# Fitting a minibinder to a PH domain

A glycine sits in a helix of the target, a PH domain-containing protein from Chlorophyta, leaving an opening where other residues would put a side chain. A 63-residue minibinder lays a tryptophan across it. Every structure and binding outcome here is computed, and none has been measured.

Target: MLNSIFGTVRQAAGDTAYWEKPERCGWLMKQGEYIKTWRRRWFVLKDGKIFWFKFDRVTRDSEPRGVIDVGKCLSVKGAEETINKPHSFEIAMPGGSQFFIADEEKDKEDWINAVGRAIVRHSRSLLDHDVQDYQS

Starting binder: MVRIVVFSKKTGWKVFPNKKEALKFFKKNGLNLKKFRKALRKGYAEFYSKKLGLVKIYPVLLQ

Predicted structure:
Amino acid sequence: MLNSIFGTVRQAAGDTAYWEKPERCGWLMKQGEYIKTWRRRWFVLKDGKIFWFKFDRVTRDSEPRGVIDVGKCLSVKGAEETINKPHSFEIAMPGGSQFFIADEEKDKEDWINAVGRAIVRHSRSLLDHDVQDYQS
Amino acid sequence: MVRIVVFSKKTGWKVFPNKKEALKFFKKNGLNLKKFRKALRKGYAEFYSKKLGLVKIYPVLLQ
């Protein structure tokens, strides 16, 4: 049901203000999960989540078409050899992999590393814990 | 529980659910076990691998 899907995406978004000061945003081609068509979407990485939209004018009132919780990712790596597409990368999730194509090779590498750093940053690090302990 | 995030340019970012799975990856690829143990103790370590290049190790807490 449409209301059900809308409510699930909204809950997954939580309190994330995806319309303000994203860690990274830009156009990517994303492969559909069930029907493997490629669609150009505007992606926003913020607060350990990746959101995507039909248009790049994202406001508070924009509704994301989907969300990925970066904290649940199993890996992020290049995918050119896997799907035979230049500038492609993969985010592996417990339910299956998500595939993306960037416009340029540098853009691909920057996305991989932004997501990878978000995995670390939005997990509780032993290093972060140690730093806080010395201040206490 | 401690997750282990491992980065190298050749493997990308890999997330292991626990120490046991990360250790299997290290042994399978002949990676520096001394640095793995250092990362668990200090919260981070890195080393150069002829196979994978620069390897970075991030133990992180899930809960």

The binder's Trp13 covers that glycine, Gly116. Trp13 and Val15 also pair backbones with a target strand, at Val76 and Leu74. Along the helix, the binder's Val5 and Tyr58 meet Val120, while Arg3, Val60 and Leu61 reach the far end. Throughout, residues numbered up to 63 are the binder's and higher numbers are the target's.

Each step mutates the incumbent, the best design so far. Mutations carry forward only when their variant replaces it.

## The helix face and neighboring strand

Step 1. The binder's Val5 rests on Val120, Val15 lies against Leu74 and Ile119, and Gly43 grazes Leu127. Would V5A/V15M/G43L hurt how this binder sticks to the target?

Prediction: Yes, badly. Met15 keeps valine's contacts and Leu43 finds Leu126, but Ala5 hardly reaches Val120, the binder shifts, and Trp13 loses its hydrogen bond to Asn113. Thinner hydrophobic cover on the helix may contribute.

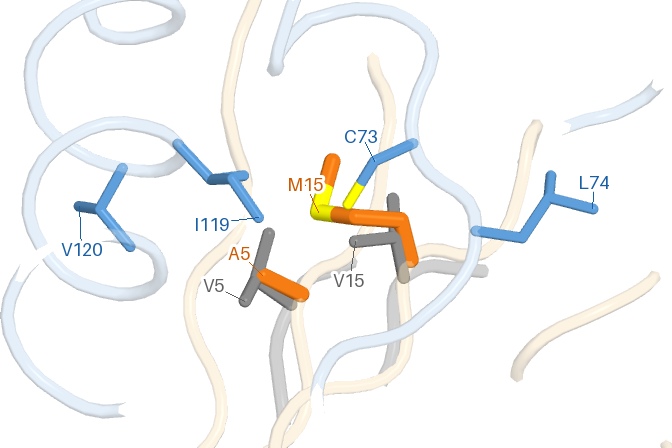
V15M and V5A near target Leu74, Ile119 and Val120, with old side chains gray, new ones orange and target residues blue. Only one of the repeated predictions is pictured each time, with dashes for its possible hydrogen bonds; some don't hold up in repeat predictions, and the text doesn't count them.

Step 2. The binder's Val60 sits against Ser123, and its terminal Gln63 brushes Arg124. How would V60I/Q63N change engagement with the target?

Prediction: Engagement is essentially unchanged, so the incumbent stays. In a shifted pose, Ile60 adds contact with Val120, while Asn63 has no lasting partner. The extra methyl group seems merely tolerated.

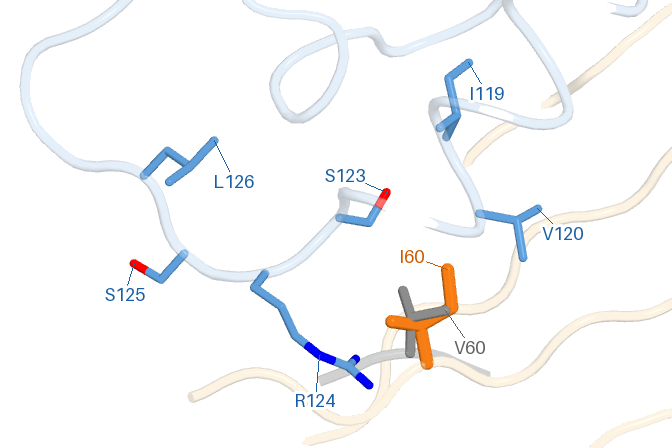
V60I beside target Val120, Ser123 and Arg124.

Step 3. The binder's Arg3 hydrogen-bonds to Ser123 and the Gly71 backbone, Lys14 skims Leu74 and Ser75, and Val15 pairs with Leu74. With R3Q/K14S/V15M, would binding get stronger?

Prediction: No, it would weaken sharply. Ser14 and Met15 preserve the old contacts, but Gln3 holds neither hydrogen bond, probably because it lacks arginine's reach and multiple donors.

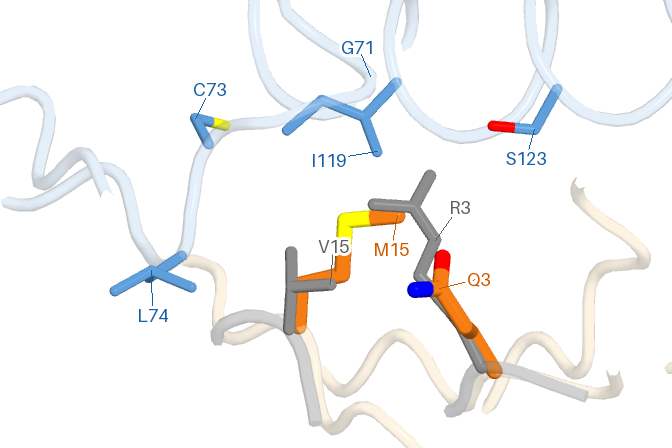
V15M and R3Q with target Gly71, Leu74 and Ser123.

Step 4. The binder's Val5 meets Val120, while Phe7 and Gly43 lightly touch Asn113 and Leu127, respectively. Is V5L/F7L/G43Q an improvement or a regression in binding?

Prediction: A large regression. No reliable bound arrangement emerges, so contacts cannot show which mutation is responsible.

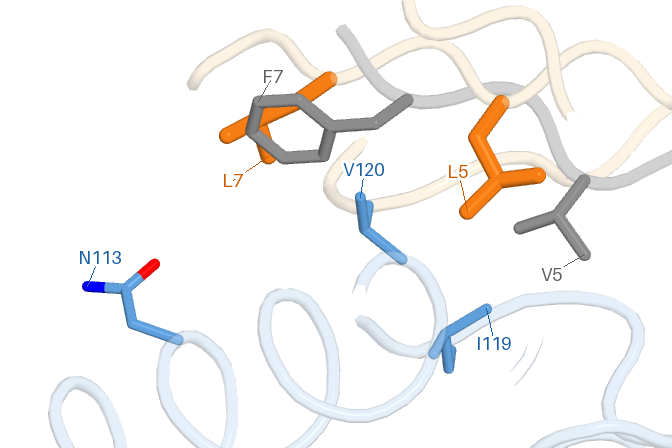
V5L and F7L near target Asn113, Ile119 and Val120.

Step 5. The binder's Lys14 grazes Leu74 and Ser75, and Lys56, on its fourth strand, has no regular partner. Would K14Q/K56E hurt binding?

Prediction: No, it should help, and this variant becomes the incumbent. Gln14 and Glu56 gain no contacts that explain why. Reducing positive charge might suit a site bearing Lys77, Arg117 and Arg124.

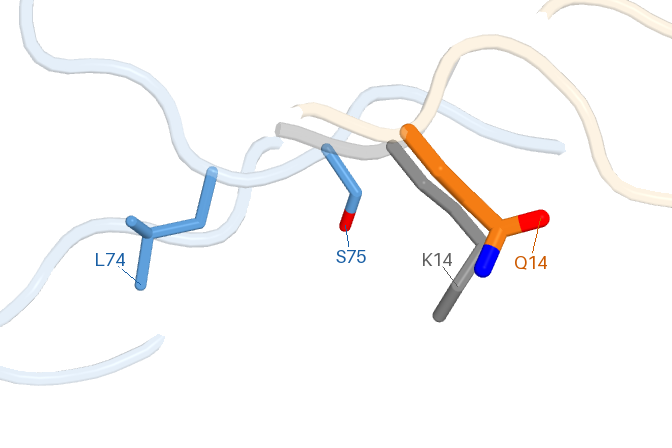
K14Q beside target Leu74 and Ser75.

## Around the tryptophan

Step 6. The binder's Trp13 spans the helix from Ile112 to Val120, while its neighbors Gly12 and Gln14 skim the target strand. How would G12L/W13F/Q14I change engagement?

Prediction: It weakens engagement greatly. The binder moves and Ile14 meets Lys77, but Phe13 has no stable contact. Its smaller ring, lacking the indole NH, probably cannot replace tryptophan, though bulk at position 12 could also interfere.

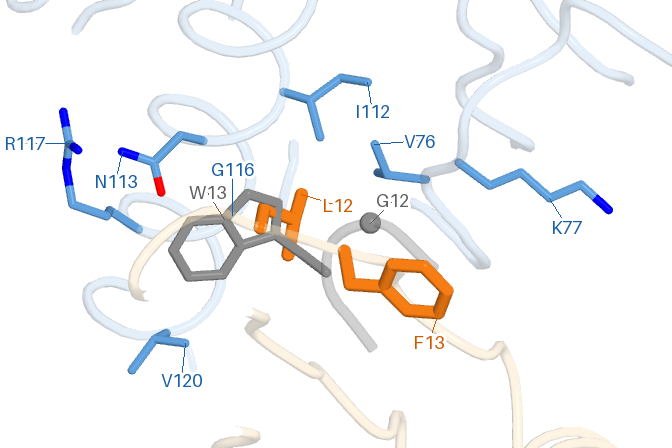
W13F and G12L with target Val76, Ile112, Asn113 and Gly116.

Step 7. The binder's Phe7 brushes Asn113, Gln14 skims the target strand, and Tyr58 leans on Val120. If the binder carried F7H/Q14Y/Y58E, would it bind more strongly?

Prediction: No, far more weakly. The pose changes, with Tyr14 against Lys77, Glu58 hydrogen-bonded to Ser125, and Val60 off Val120. A carboxylate is probably a poor substitute for a ring beside that nonpolar valine.

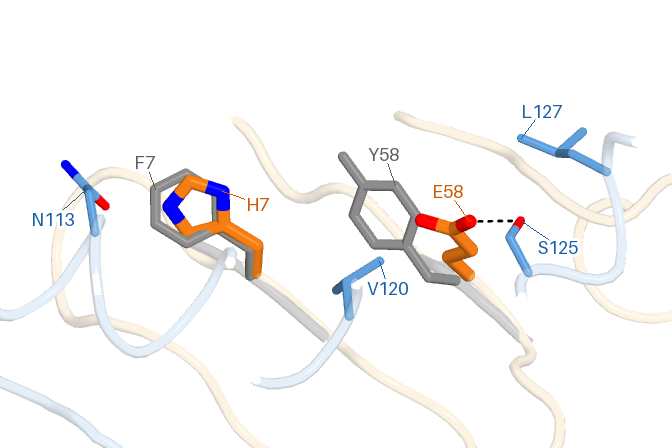
Y58E and F7H near target Asn113, Val120 and Ser125, with the old binder overlaid on the new pose.

Step 8. The binder's Arg3 links Gly71 and Ser123, Trp13 covers the helix, and Gln63 grazes its end. For binding, is R3S/W13Q/Q63Y an improvement or a regression?

Prediction: A severe regression. The variant has no convincing placement, plausibly because arginine's hydrogen bonds and tryptophan's broad surface disappear together.

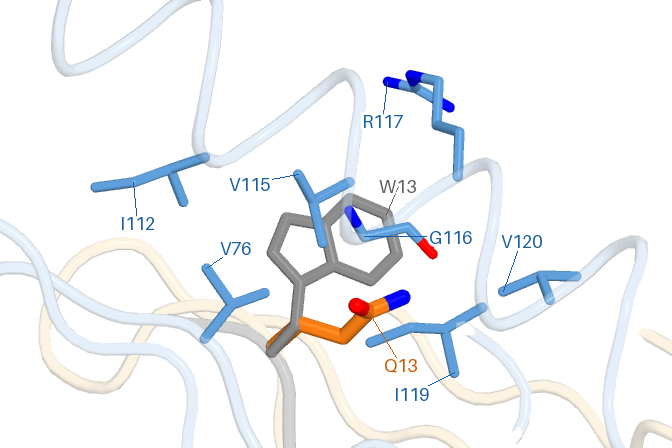
W13Q, overlaid on the earlier pose, near target Val76, Ile112 and Gly116.

Step 9. The binder's Thr11 and Gly12 lie lightly against Lys77, and Tyr58 contacts Val120. Would T11K/G12I/Y58F hurt binding?

Prediction: Yes, considerably. Phe58 still meets Val120, but Lys11 lies near the like-charged Lys106, and the shifted binder loses its backbone pairing with Leu74 and Val76. Charge repulsion or crowding by Ile12 may separate the strands.

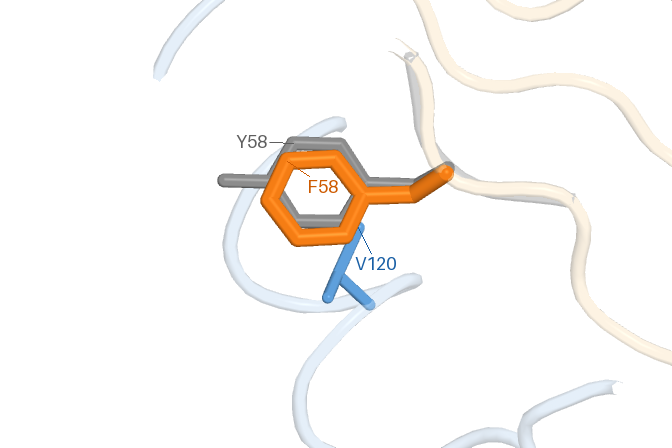
Y58F beside target Val120, with the old binder overlaid on the new pose.

Step 10. The binder's Gly12 grazes Val76 and Lys77, and Trp13 hydrogen-bonds to Val76 and Asn113. How would G12Y/W13R change engagement?

Prediction: Engagement falls steeply. No dependable complex forms in the model. Arginine would put positive charge near Arg117, and tyrosine may crowd the paired strands.

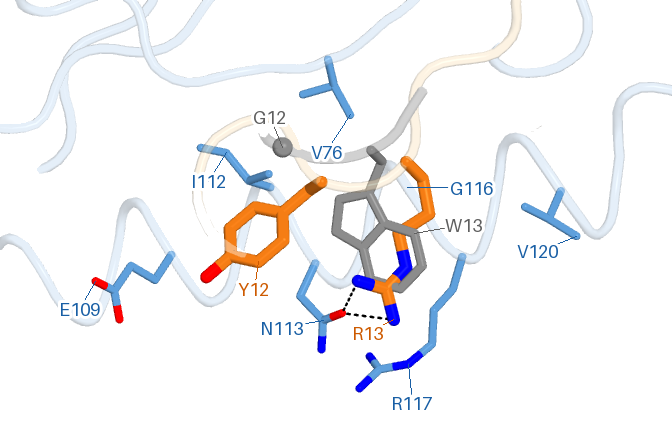
W13R and G12Y among target Val76, Asn113 and Arg117.

## Toward the end of the helix

Step 11. The binder's Val5 touches Val120, Val60 touches Val120 and Ser123, and Asn32 sits in a loop without a target partner. Would V5I/N32S/V60I strengthen binding?

Prediction: Yes, and the variant becomes the incumbent. Ile5 reaches Ile119 as well as Val120, Ile60 lies against Ser123 and Arg124, and Ser32 remains unengaged. Since V60I did little in step 2, fuller hydrophobic packing at position 5 is a likely, though unisolated, cause.

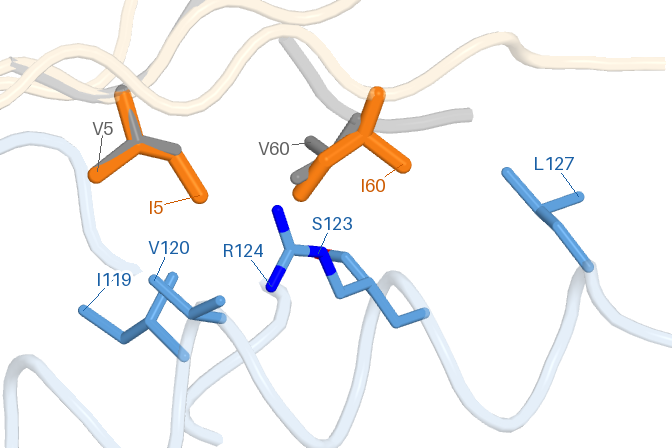
V60I and V5I near target Ile119, Val120 and Ser123, with the old binder overlaid on the new pose.

Step 12. The binder's Phe7 brushes Asn113, Ile60 rests on Ser123 and Arg124, and Leu61 grazes Leu127. Is F7Y/I60A/L61P an improvement or a regression in binding?

Prediction: An improvement, giving a new incumbent. Ala60 retains both partners, while Tyr7 and Pro61 touch the target only lightly. Pro59 gains a backbone hydrogen bond to Arg124, and Trp13 settles against Asn113 and Val120. A smaller side chain beside a stiffer loop may let the binder sit closer.

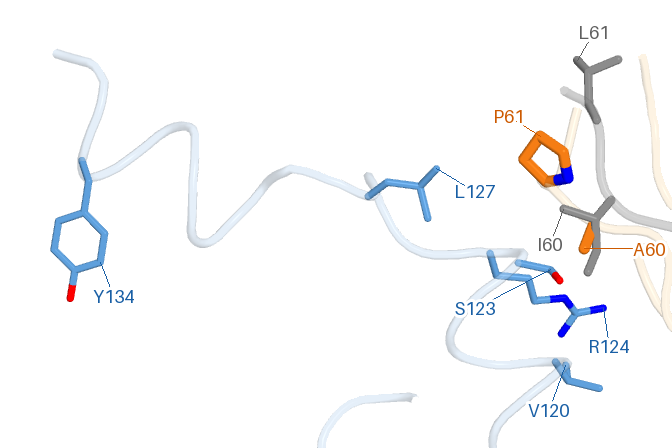
I60A and L61P beside target Ser123, Arg124 and Leu127.

Step 13. The binder's Arg3 bonds to Gly71 and Ser123, and Gln14 skims Leu74, Ser75 and Lys77. Would R3N/Q14W hurt binding?

Prediction: Yes, greatly. Asn3 keeps the Ser123 bond and meets Leu127 but loses Gly71, while Ala60 and Leu62 loosen from the helix end. Trp14's new packing against Ser75 and Lys77 apparently cannot compensate.

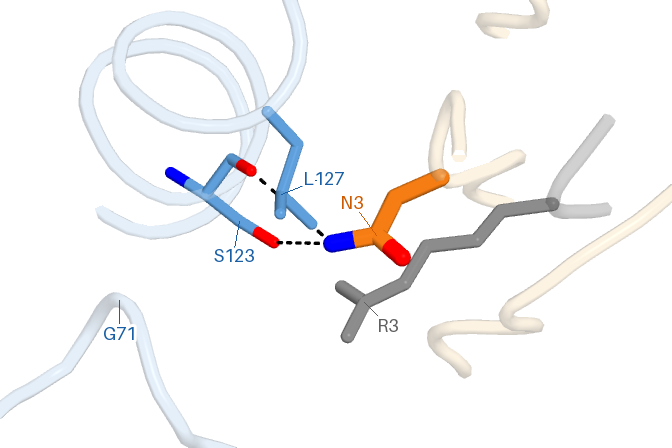
R3N with target Gly71, Ser123 and Leu127.

Step 14. The binder's Tyr58 lies against Val120 and Arg124, Tyr7 grazes Asn113, and Pro61 brushes Ser123. How would Y7G/Y58A/P61I change engagement?

Prediction: It weakens engagement drastically. The binder cannot be placed with confidence. Losing Tyr58's ring probably uncovers the helix, and glycine may destabilize the binder's first strand.

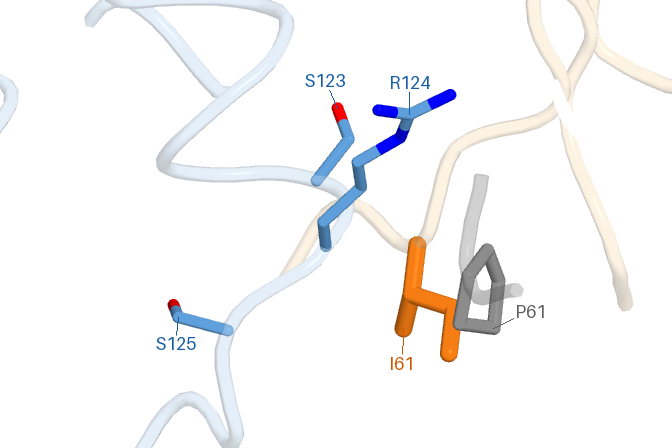
P61I, overlaid on the earlier pose, beside target Ser123, Arg124 and Ser125.

Step 15. The binder's Ala60 contacts Ser123 and Arg124, whereas Tyr44 and Leu54 have no consistent partners. With Y44F/L54Y/A60I, would binding get stronger?

Prediction: No, it would stay about the same, and the incumbent remains. Ile60 adds Leu127, and Arg117 gains a salt bridge from Glu56 and a hydrogen bond from Tyr58. However, Arg124 loses its bonds to Gly43 and Pro59 and its contact with Leu62. The changes seem to cancel.

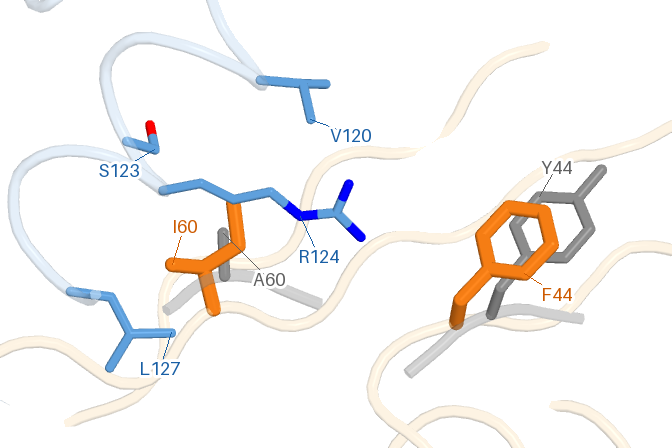
A60I and Y44F near target Ser123, Arg124 and Leu127.

Step 16. The binder's Tyr7 skims Asn113, while Ala60 and Leu62 both meet Arg124. For binding, is Y7E/A60G/L62A an improvement or a regression?

Prediction: A major regression. Glu7 still skims Asn113, but Gly60 and Ala62 disengage, the binder shifts, and Arg3 loses its Ser123 bond. Too little side chain may remain to support the helix end.

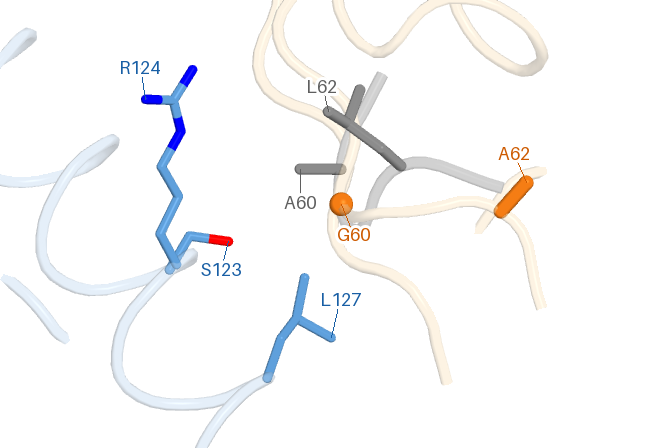
A60G and L62A beside target Ser123, Arg124 and Leu127.

## Across the binder's sheet

Step 17. The binder's Gly12 and Gln14 lightly touch the target strand, and Pro59's backbone bonds to Arg124. Would G12Y/Q14L/P59W hurt binding?

Prediction: Yes, severely. There is no trustworthy pose to inspect. Crowding at position 12 would fit steps 6, 9 and 10, though Trp59 could also disturb the Arg124 contact.

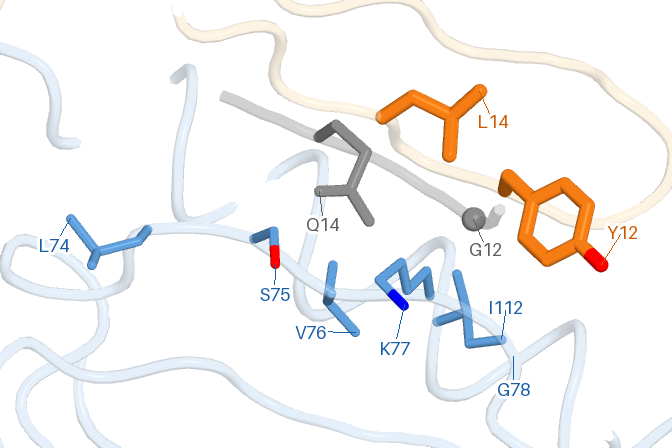
G12Y and Q14L along target Leu74, Ser75, Val76 and Lys77.

Step 18. On the binder's first strand, Arg3 bonds to Gly71 and Ser123, Ile5 covers Ile119 and Val120, and Tyr7 grazes Asn113. How would R3Y/I5T/Y7R change engagement?

Prediction: Engagement becomes much weaker. Arg7 gains a hydrogen bond to Asn113, but Tyr3 trades arginine's bonds for contact with Leu127, and both Thr5 and Val15 come off Ile119. Those losses probably outweigh the gains.

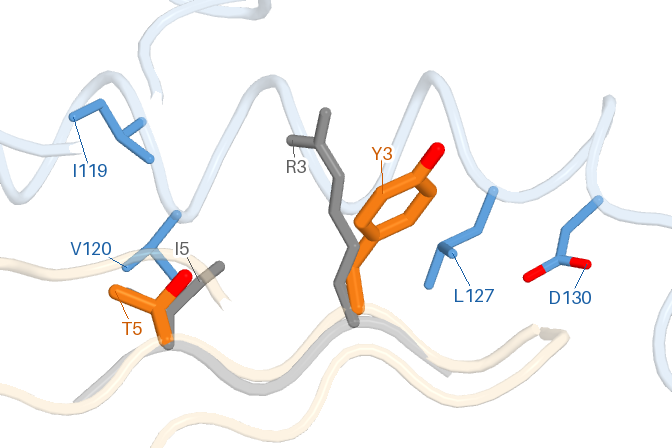
R3Y and I5T near target Ile119, Val120 and Leu127, with the old binder overlaid on the new pose.

Step 19. The binder's Ile5 meets Ile119 and Val120, Gly43's backbone bonds to Arg124, and Tyr58 rests on Val120 and Arg124. Would I5F/G43Q/Y58I strengthen binding?

Prediction: No, it would weaken substantially. Phe5 extends to Ser123, but Gln43 and Ile58 miss Arg124, and Trp13 loses its hydrogen bonds to Ile112 and Asn113. The bulkier Phe5 may prop the sheet away from the helix.

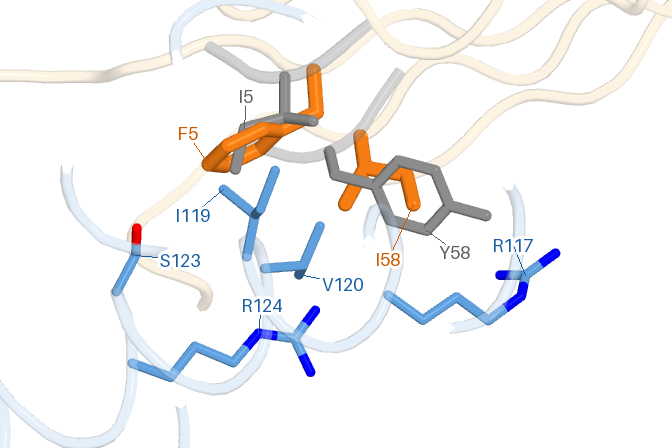
I5F and Y58I with target Ile119, Val120, Ser123 and Arg124.

## The whole interface

The best design comes from step 12. It carries V5I/F7Y/K14Q/N32S/K56E/V60A/L61P and is predicted to bind far better than the start, with a confidently modelled interface.

Final binder: MVRIIVYSKKTGWQVFPNKKEALKFFKKNGLSLKKFRKALRKGYAEFYSKKLGLVEIYPAPLQ

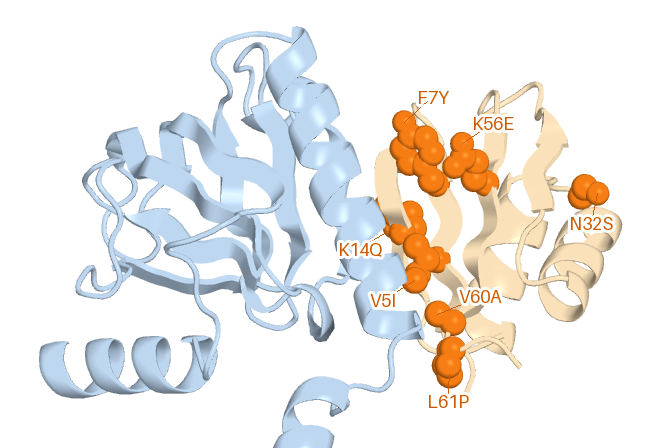
The final complex, with the target pale blue, the binder pale orange and side chains that differ from the start as orange spheres.

Because mutations came in groups, preferences at single positions are inferences. The predictions favor a binder strand paired with the target's Leu74 and Val76, carrying glycine at 12, tryptophan at 13 to cover Gly116, and valine at 15. Along the helix, they favor a long hydrogen-bond donor in Arg3, a medium, beta-branched hydrophobe in Ile5, and an aromatic ring in Tyr58. Binder position 60 accepts alanine, valine or isoleucine, while Leu62 and the backbones of Gly43 and Pro59 hold the target's Arg124. Less positive charge on the binder may also help.

The predictions disfavor replacing Arg3, Trp13 or Tyr58, adding bulk at 12 or 43, and trimming 60 and 62 together. New contacts at the edges do not appear to repay losses along the paired strands and the helix face.